Q: The target is 1,4-dihydroxy-2-naphthoyl-CoA hydrolase from Pseudomonadota, and the starting design is an 83-residue minibinder.

Target sequence: MQKRYFETSIEVRYRDTDSLGHVAAPVYYEYMLQVYLAFMHDLLDIPSDEKIPQIMGKTSCVYVAPVRYGDIVLVRSSVTRFGAKSLDVEYLMDSEGMDKRIATGSSSHVMFDYAANAPIQLSEDFKESVMRFQGSL

Starting binder sequence: GKIKIETEIFDLSDFDNYEDLADFIFKKFNLKLGDVLFIMFFDKDGYLKKDYLAIAYFLDDILKEEIDNFDKVLIIVTKEEDN

Predicted structure:
Amino acid sequence: MQKRYFETSIEVRYRDTDSLGHVAAPVYYEYMLQVYLAFMHDLLDIPSDEKIPQIMGKTSCVYVAPVRYGDIVLVRSSVTRFGAKSLDVEYLMDSEGMDKRIATGSSSHVMFDYAANAPIQLSEDFKESVMRFQGSL
Amino acid sequence: GKIKIETEIFDLSDFDNYEDLADFIFKKFNLKLGDVLFIMFFDKDGYLKKDYLAIAYFLDDILKEEIDNFDKVLIIVTKEEDN
């Protein structure tokens, strides 16, 4: 069985770039957050104005090649690990125009009940939804 | 509340282990576990190779993973002023 990724294309805006004409490091984190929220809202069938019961507690990015204004970045994301109260996500970022890996990222998310202000167990229903979408970790 | 940004760069070779570096960073910035950190790792040629956006709870784990992989780390802390 082949793993399915959640895919999003992002067009690099002029304001995403620094004085060198390349996408600045903090902007990659905005891309990952945007992709993750889209992935979770789609997966869980949650309206875009409703909070996802999770906190993004750790995110990382490895830079491979620069990206410029007008480039299209294809982001493929998937869940890579289930913990007791957490999950890990990876982000594979490619330049569509050059068919080239430009960055990779990862994030760790803690399941969270905002009303109780406390972490909660990762549900079997959530894990089933992930596996139904992507086939494997 | 007003946003305060504190930064410091560290030579990783100045520390014997990741625990000493983590302790120093916690004390230097008076960190609480929920404080948000941007942590940037540079190679010996000065190139940014990897970074993290994380709460301080993960600082020890991050430094444990990366202390032997890079030359310098830049820590950026964003705090809300209490006054």
């Amino acid at each position: 069985m082949q793993k399915r990724y959640f895919e999003t294309s992002i067009e690099v805006r002029y304001r995403d770039t620094d004085s060198l004409g390349h996408v600045a490091a903090p902007v990659y984190y905005e891309y990952m957050l945007q992709v993750y929220l889209a992935f979770m809202h789609d997966l869980l069938d949650i309206p875009s104005d409703e909070k996802i019961p999770q906190i993004m507690g750790k995110t990382s990015c490895v830079y491979v090649a620069p990206v410029r204004y007008g480039d299209i970045v294809l982001v493929r994301s998937s869940v890579t690990r289930f913990g007791a109260k957490s999950l890990d996500v990876e982000y594979l970022m490619d330049s569509e125009g050059m068919d080239k890996r430009i960055a990779t990222g990862s994030s760790s998310h803690v399941m969270f009940d905002y009303a109780a202000n406390a972490p909660i167990q990762l549900s079997e229903d959530f894990k089933e939804s992930v596996m139904r979408f992507q086939g494997s970790l | 509340g007003k946003i305060k940004i504190e930064t410091e760069i560290f030579d990783l070779s100045d520390f014997d282990n990741y625990e000493d570096l983590a302790d120093f960073i916690f004390k230097k910035f008076n960190l609480k576990l929920g404080d948000v950190l941007f942590i940037m790792f540079f190679d010996k040629d000065g190139y940014l190779k990897k970074d993290y956006l994380a709460i301080a709870y993960f600082l020890d784990d991050i430094l444990k993973e990366e202390i032997d992989n890079f030359d310098k780390v830049l820590i950026i802390v964003t705090k809300e002023e209490d006054n």

How does this design sit on the target?

A: The predictions cannot place it with any confidence, so it has no reliable contacts to describe. Every structure and outcome discussed here is computed rather than measured.

Q: Each variant is compared with the best design so far, the reference. What comes of changing the binder's phenylalanine 38 to tyrosine?

A: Phe38 lies in the second strand, with no identifiable partner on the target. The variant is about level by the score, so the starting design remains the reference. Adding a hydroxyl to the ring leaves the binder's placement unresolved.

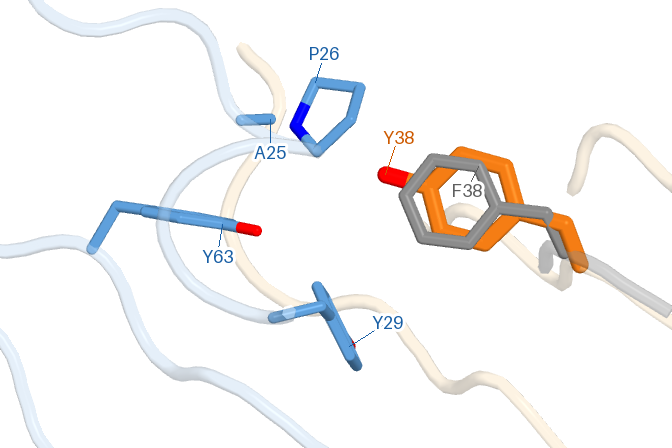
Phenylalanine 38 to tyrosine, with the old side chain in gray, the new one in orange, and target Ala25, Pro26, Tyr29 and Tyr63 in blue. Dashes in these pictures mark polar contacts in a single prediction; the text goes by what most predictions agree on, which may be fewer bonds.

Q: What about aspartate 51 to tyrosine?

A: Asp51, in the binder's third strand, likewise has no dependable contacts. The edit is computed to be unfavorable and is dropped. The binder still has no settled position, so contacts cannot explain the decline.

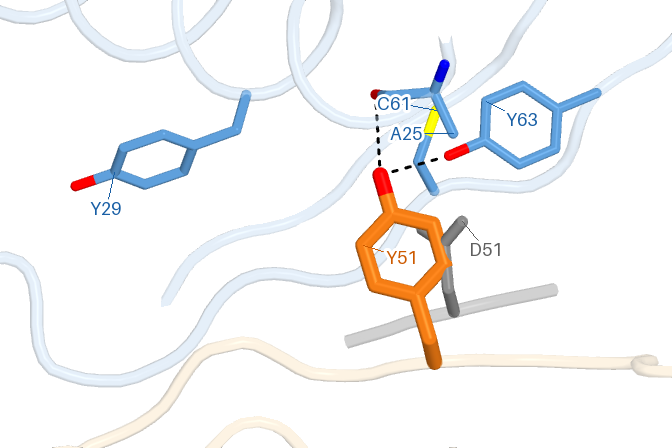
Aspartate 51 to tyrosine, shown with target Ala25, Tyr29, Cys61 and Tyr63.

Q: And aspartate 51 to serine?

A: This replaces the same aspartate with a smaller, uncharged residue. Predicted affinity increases greatly, and the variant becomes the reference. The binder now has a defined position. Ser51 hydrogen-bonds to target Tyr29 and Tyr63 and rests against the latter, while its backbone bonds to Tyr29 and to the backbone of target Cys61. A small hydroxyl side chain probably fits beside the two tyrosines without the cost of burying a charge, letting the binder's third strand pair with a target strand.

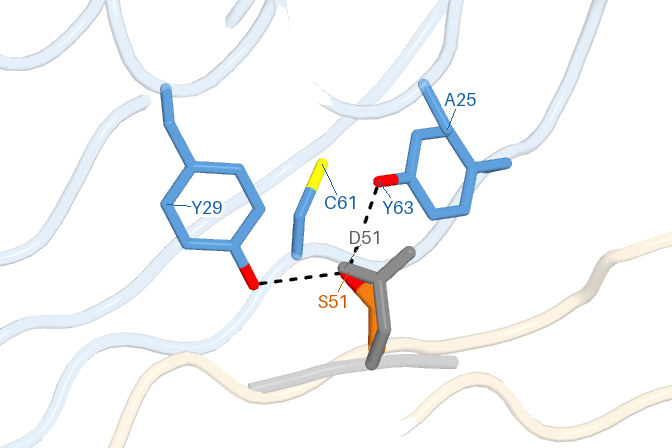
Aspartate 51 to serine, shown with target Ala25, Tyr29, Cys61 and Tyr63.

Q: Next door, what does tyrosine 52 to tryptophan do?

A: The binder's Tyr52 lies against target Ser60, and its backbone hydrogen-bonds to target Tyr29. Predicted affinity is essentially unchanged, and tyrosine stays. Tryptophan keeps both contacts and also reaches target Lys58 and Thr59, so touching more of the target does not necessarily make a better design.

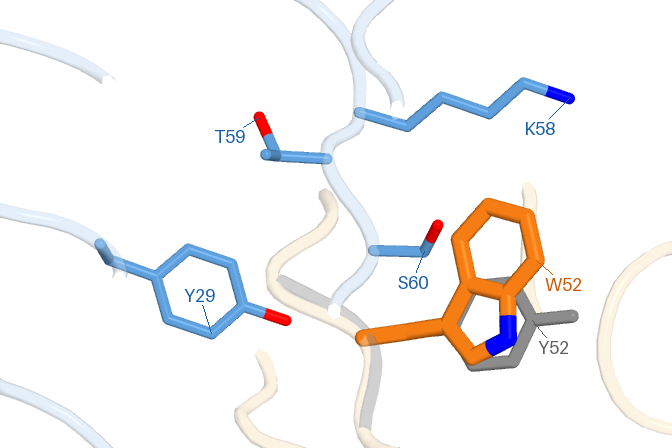
Tyrosine 52 to tryptophan, with target Tyr29, Lys58, Thr59 and Ser60.

Q: How does tyrosine 52 to phenylalanine compare?

A: This removes the hydroxyl from the ring beside target Ser60. The variant is inferior by the score and is set aside. Phe52 retains the backbone bond to target Tyr29 and touches Lys58 and Ser60, so no lost contact accounts for the result. Perhaps this polar patch prefers a ring bearing a polar group, as tyrosine and tryptophan both do.

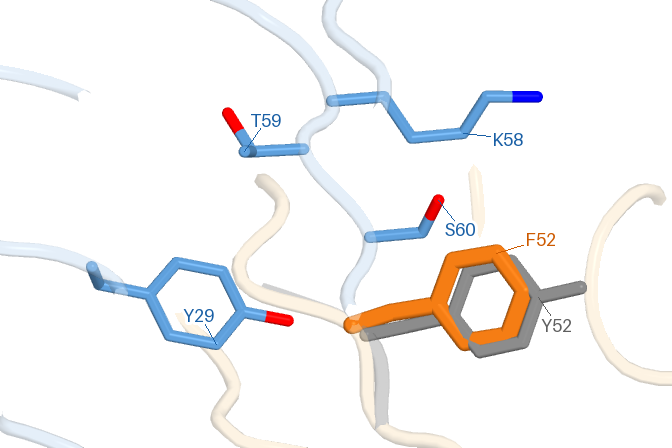
Tyrosine 52 to phenylalanine, with target Tyr29, Lys58, Thr59 and Ser60.

Q: What happens with isoleucine 62 to methionine?

A: Ile62, in the binder's second helix, leans on target Lys58. The edit is computed to be neutral and is not carried forward. Methionine meets the same lysine, which suggests that either nonpolar side chain can supply this contact.

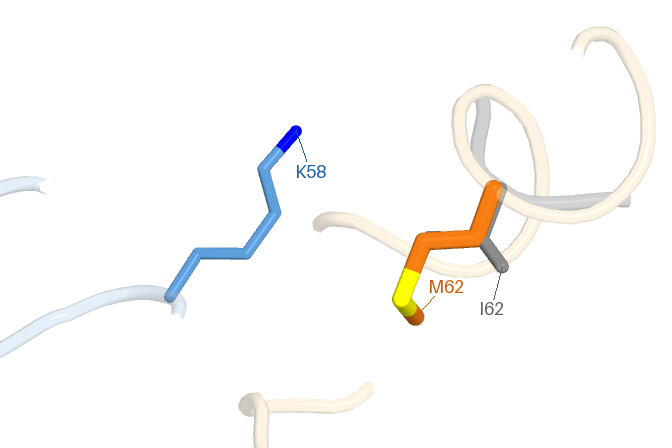
Isoleucine 62 to methionine, beside target Lys58.

Q: Back in the third strand, what about serine 51 to glutamate?

A: Ser51 holds the hydrogen bonds to target Tyr29, Tyr63 and Cys61. The modelled interface deteriorates sharply, and serine stays. With glutamate, the binder can no longer be placed reliably. A longer, negatively charged side chain is probably hard to accommodate beside the tyrosines.

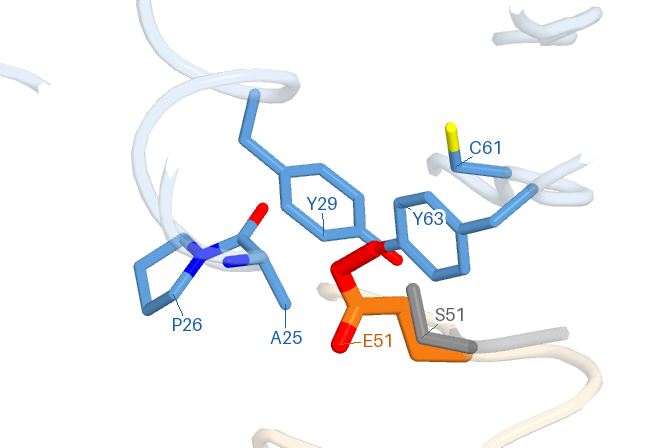
Serine 51 to glutamate, with target Ala25, Pro26, Tyr29, Cys61 and Tyr63.

Q: How does leucine 48 to methionine fare?

A: Leu48 sits in a binder loop, against target Tyr63. This edit is expected to hurt, so the reference keeps leucine. Methionine touches the same tyrosine, and the contacts leave the difference unexplained. One possibility is that branched leucine covers the ring more firmly than a flexible, unbranched chain.

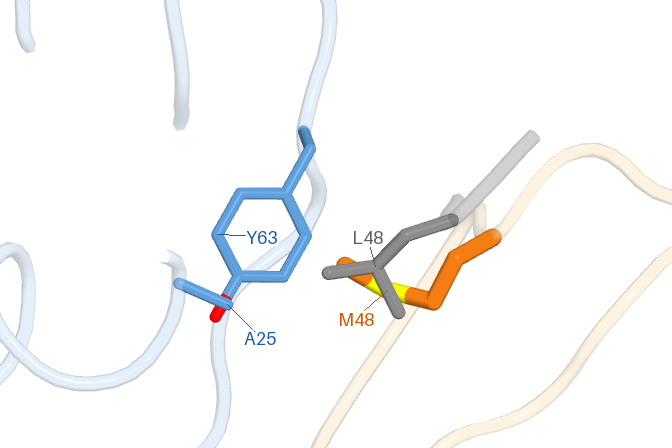
Leucine 48 to methionine, with target Ala25 and Tyr63.

Q: And alanine 54 to serine?

A: Ala54, in the binder's third strand, is in contact with target Lys58. Predicted affinity decreases steeply, and the edit is discarded. Serine still touches that lysine, so the cause has to be inferred. Alanine's methyl may suit the hydrocarbon part of the lysine side chain, where a hydroxyl would give up water without gaining a hydrogen bond to the target.

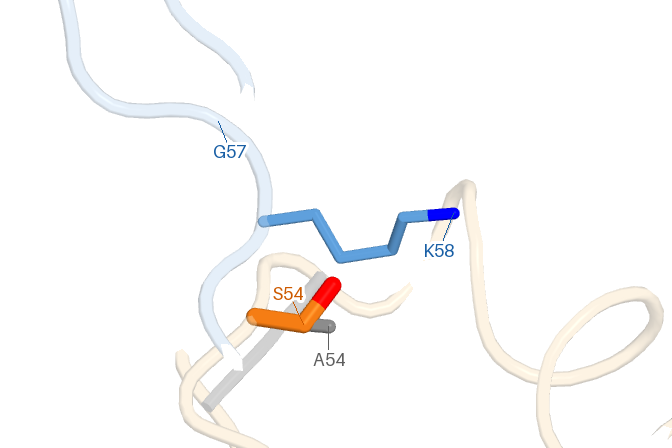
Alanine 54 to serine, with target Gly57 and Lys58.

Q: What is predicted for serine 51 to lysine?

A: This puts a long, positive side chain where serine bonds to target Tyr29 and Tyr63. The variant is far inferior by the score and is not kept. The binder's position again becomes uncertain. Since glutamate does the same, the likely trouble is bulk or a charge of either sign.

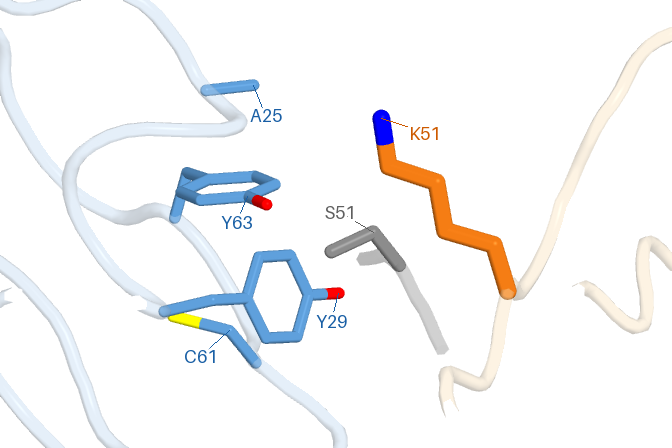
Serine 51 to lysine, with target Ala25, Tyr29, Cys61 and Tyr63.

Q: What about changing the binder's isoleucine 55 to phenylalanine?

A: This third-strand isoleucine only grazes target Gly57. The modelled interface improves, and the variant, carrying both Ser51 and Phe55, becomes the reference. Phe55 lies against Gly57 and the target's own Ile55, and forms a backbone-to-backbone hydrogen bond with Gly57. Glycine has no side chain, so it plausibly leaves room for a flat ring to settle in, extending the strand pairing.

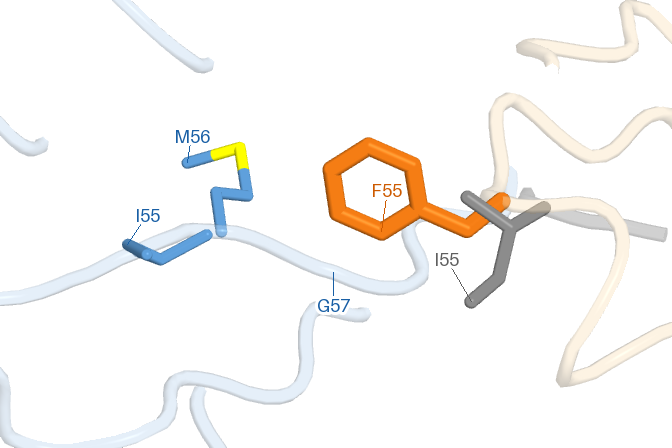
Binder isoleucine 55 to phenylalanine, with target Ile55, Met56 and Gly57.

Q: With Phe55 in place, what does serine 51 to aspartate do?

A: It restores the starting residue where serine engages target Tyr29, Cys61 and Tyr63. The edit is computed to be strongly unfavorable, so Ser51 remains. This time the binder keeps a defined position, and Asp51 hydrogen-bonds to the same partners while lying against both tyrosines. Elsewhere, binder Phe38 loses contact with target Pro26. The likely cost is partial burial of a carboxylate, perhaps with a small shift of the binder.

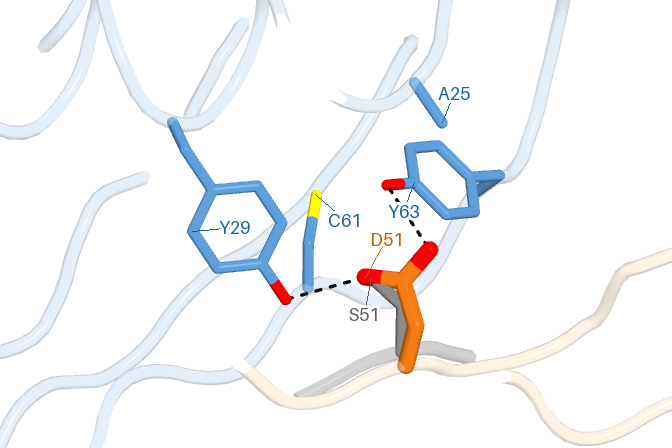
Serine 51 to aspartate, with target Ala25, Tyr29, Cys61 and Tyr63.

Q: How does tyrosine 52 to tryptophan behave in this reference?

A: Here Tyr52 touches target Lys58 and Ser60, with its backbone bonded to target Tyr29. The variant is again neither superior nor inferior by the score, and tyrosine stays. Tryptophan adds contact with target Thr59, while binder Ile62 loses touch with Lys58. The gain and loss may offset each other.

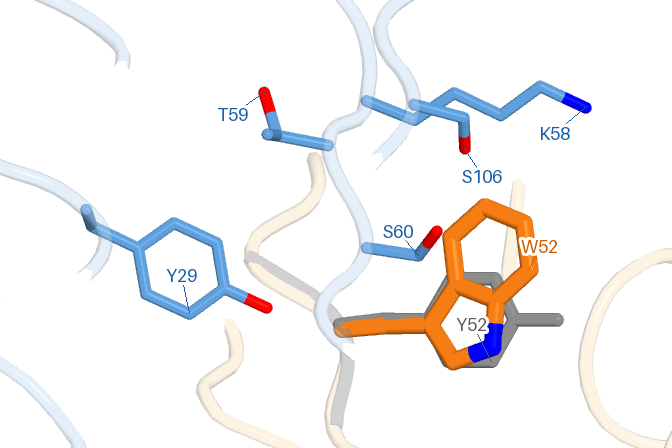
Tyrosine 52 to tryptophan, with target Tyr29, Lys58, Thr59, Ser60 and Ser106.

Q: What follows from valine 36 to isoleucine?

A: Val36, in the binder's second strand, makes no consistent contact with the target. Predicted affinity holds about steady, and the reference is unchanged. Isoleucine does not engage the target either, which probably explains why its extra carbon matters so little.

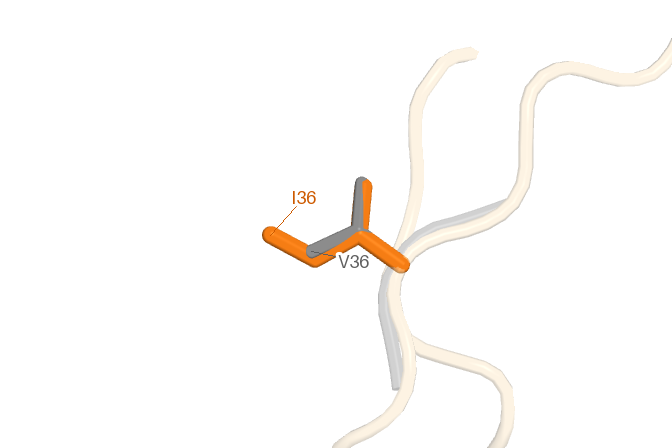
Valine 36 to isoleucine, with no target residue near enough to be drawn.

Q: And alanine 22 to serine?

A: Ala22 belongs to the binder's first helix and has no lasting partner on the target. The edit is expected neither to help nor to hurt, and alanine is retained. Serine also stays out of the interface. The same substitution is costly at binder position 54, so its effect appears to depend on the surroundings.

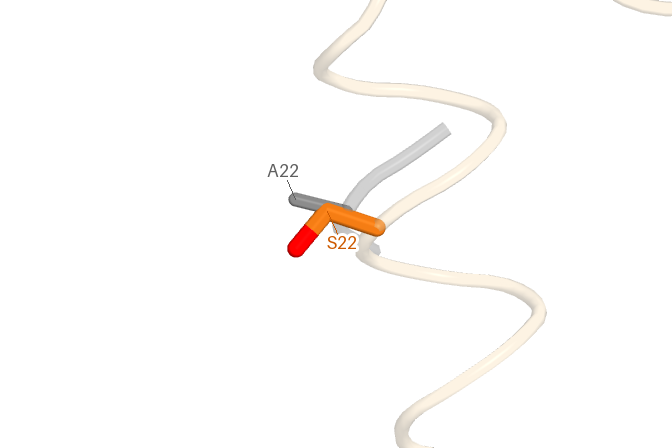
Alanine 22 to serine, with no target residue close enough to show.

Q: What does leucine 53 to methionine do?

A: Leu53, in the binder's third strand, rests on target Tyr29 and pairs with the backbone of target Thr59. The modelled interface is about as good as before, so leucine stays. Methionine preserves both interactions, and binder Phe38 gains contact with target Ala25. Either nonpolar side chain seems adequate against the tyrosine.

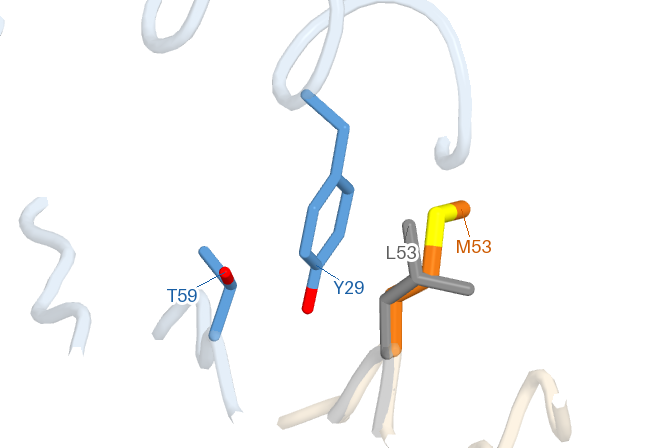
Leucine 53 to methionine, with target Tyr29 and Thr59.

Q: Which design is best overall?

A: It is the one combining aspartate 51 to serine with isoleucine 55 to phenylalanine. It is far superior to the start by the score, and its interface is confidently predicted.

Final binder sequence: GKIKIETEIFDLSDFDNYEDLADFIFKKFNLKLGDVLFIMFFDKDGYLKKSYLAFAYFLDDILKEEIDNFDKVLIIVTKEEDN

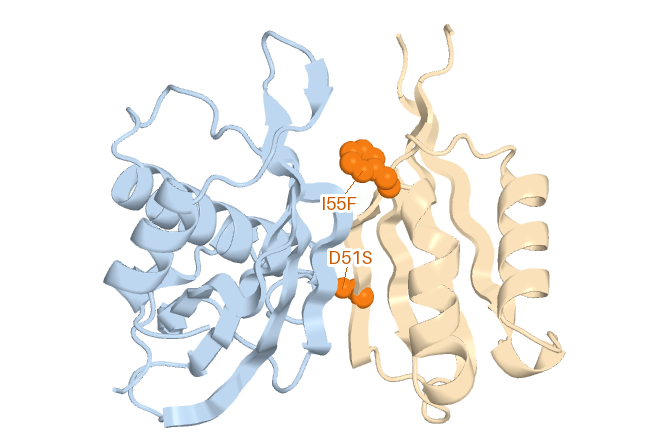
The whole final complex, with the target in pale blue, the binder in pale orange, and the side chains that differ from the start as orange spheres.

Q: What does this target want from a binder?

A: The predictions favor a binder strand running alongside the target's stretch from Gly57 to Tyr63. The backbones of binder Lys49, Ser51, Leu53 and Phe55 pair with target Tyr63, Cys61, Thr59 and Gly57, respectively. Around that core, binder Phe38 meets the target helix at Pro26 and Tyr29, binder Lys50 touches target Val62, and binder Phe58 and Ile62 lie against target Lys58.

Among the binder's side chains, they favor small, neutral serine at 51 to hydrogen-bond with the target tyrosines, and phenylalanine at 55 over the target glycine. They also prefer alanine at 54, leucine at 48, and an aromatic ring with a polar group at 52. Methionine is tolerated at 53 and 62 but brings no gain.

The edits to avoid, by these predictions, are above all charge or bulk at binder position 51 and serine at 54, followed by phenylalanine at 52 and methionine at 48.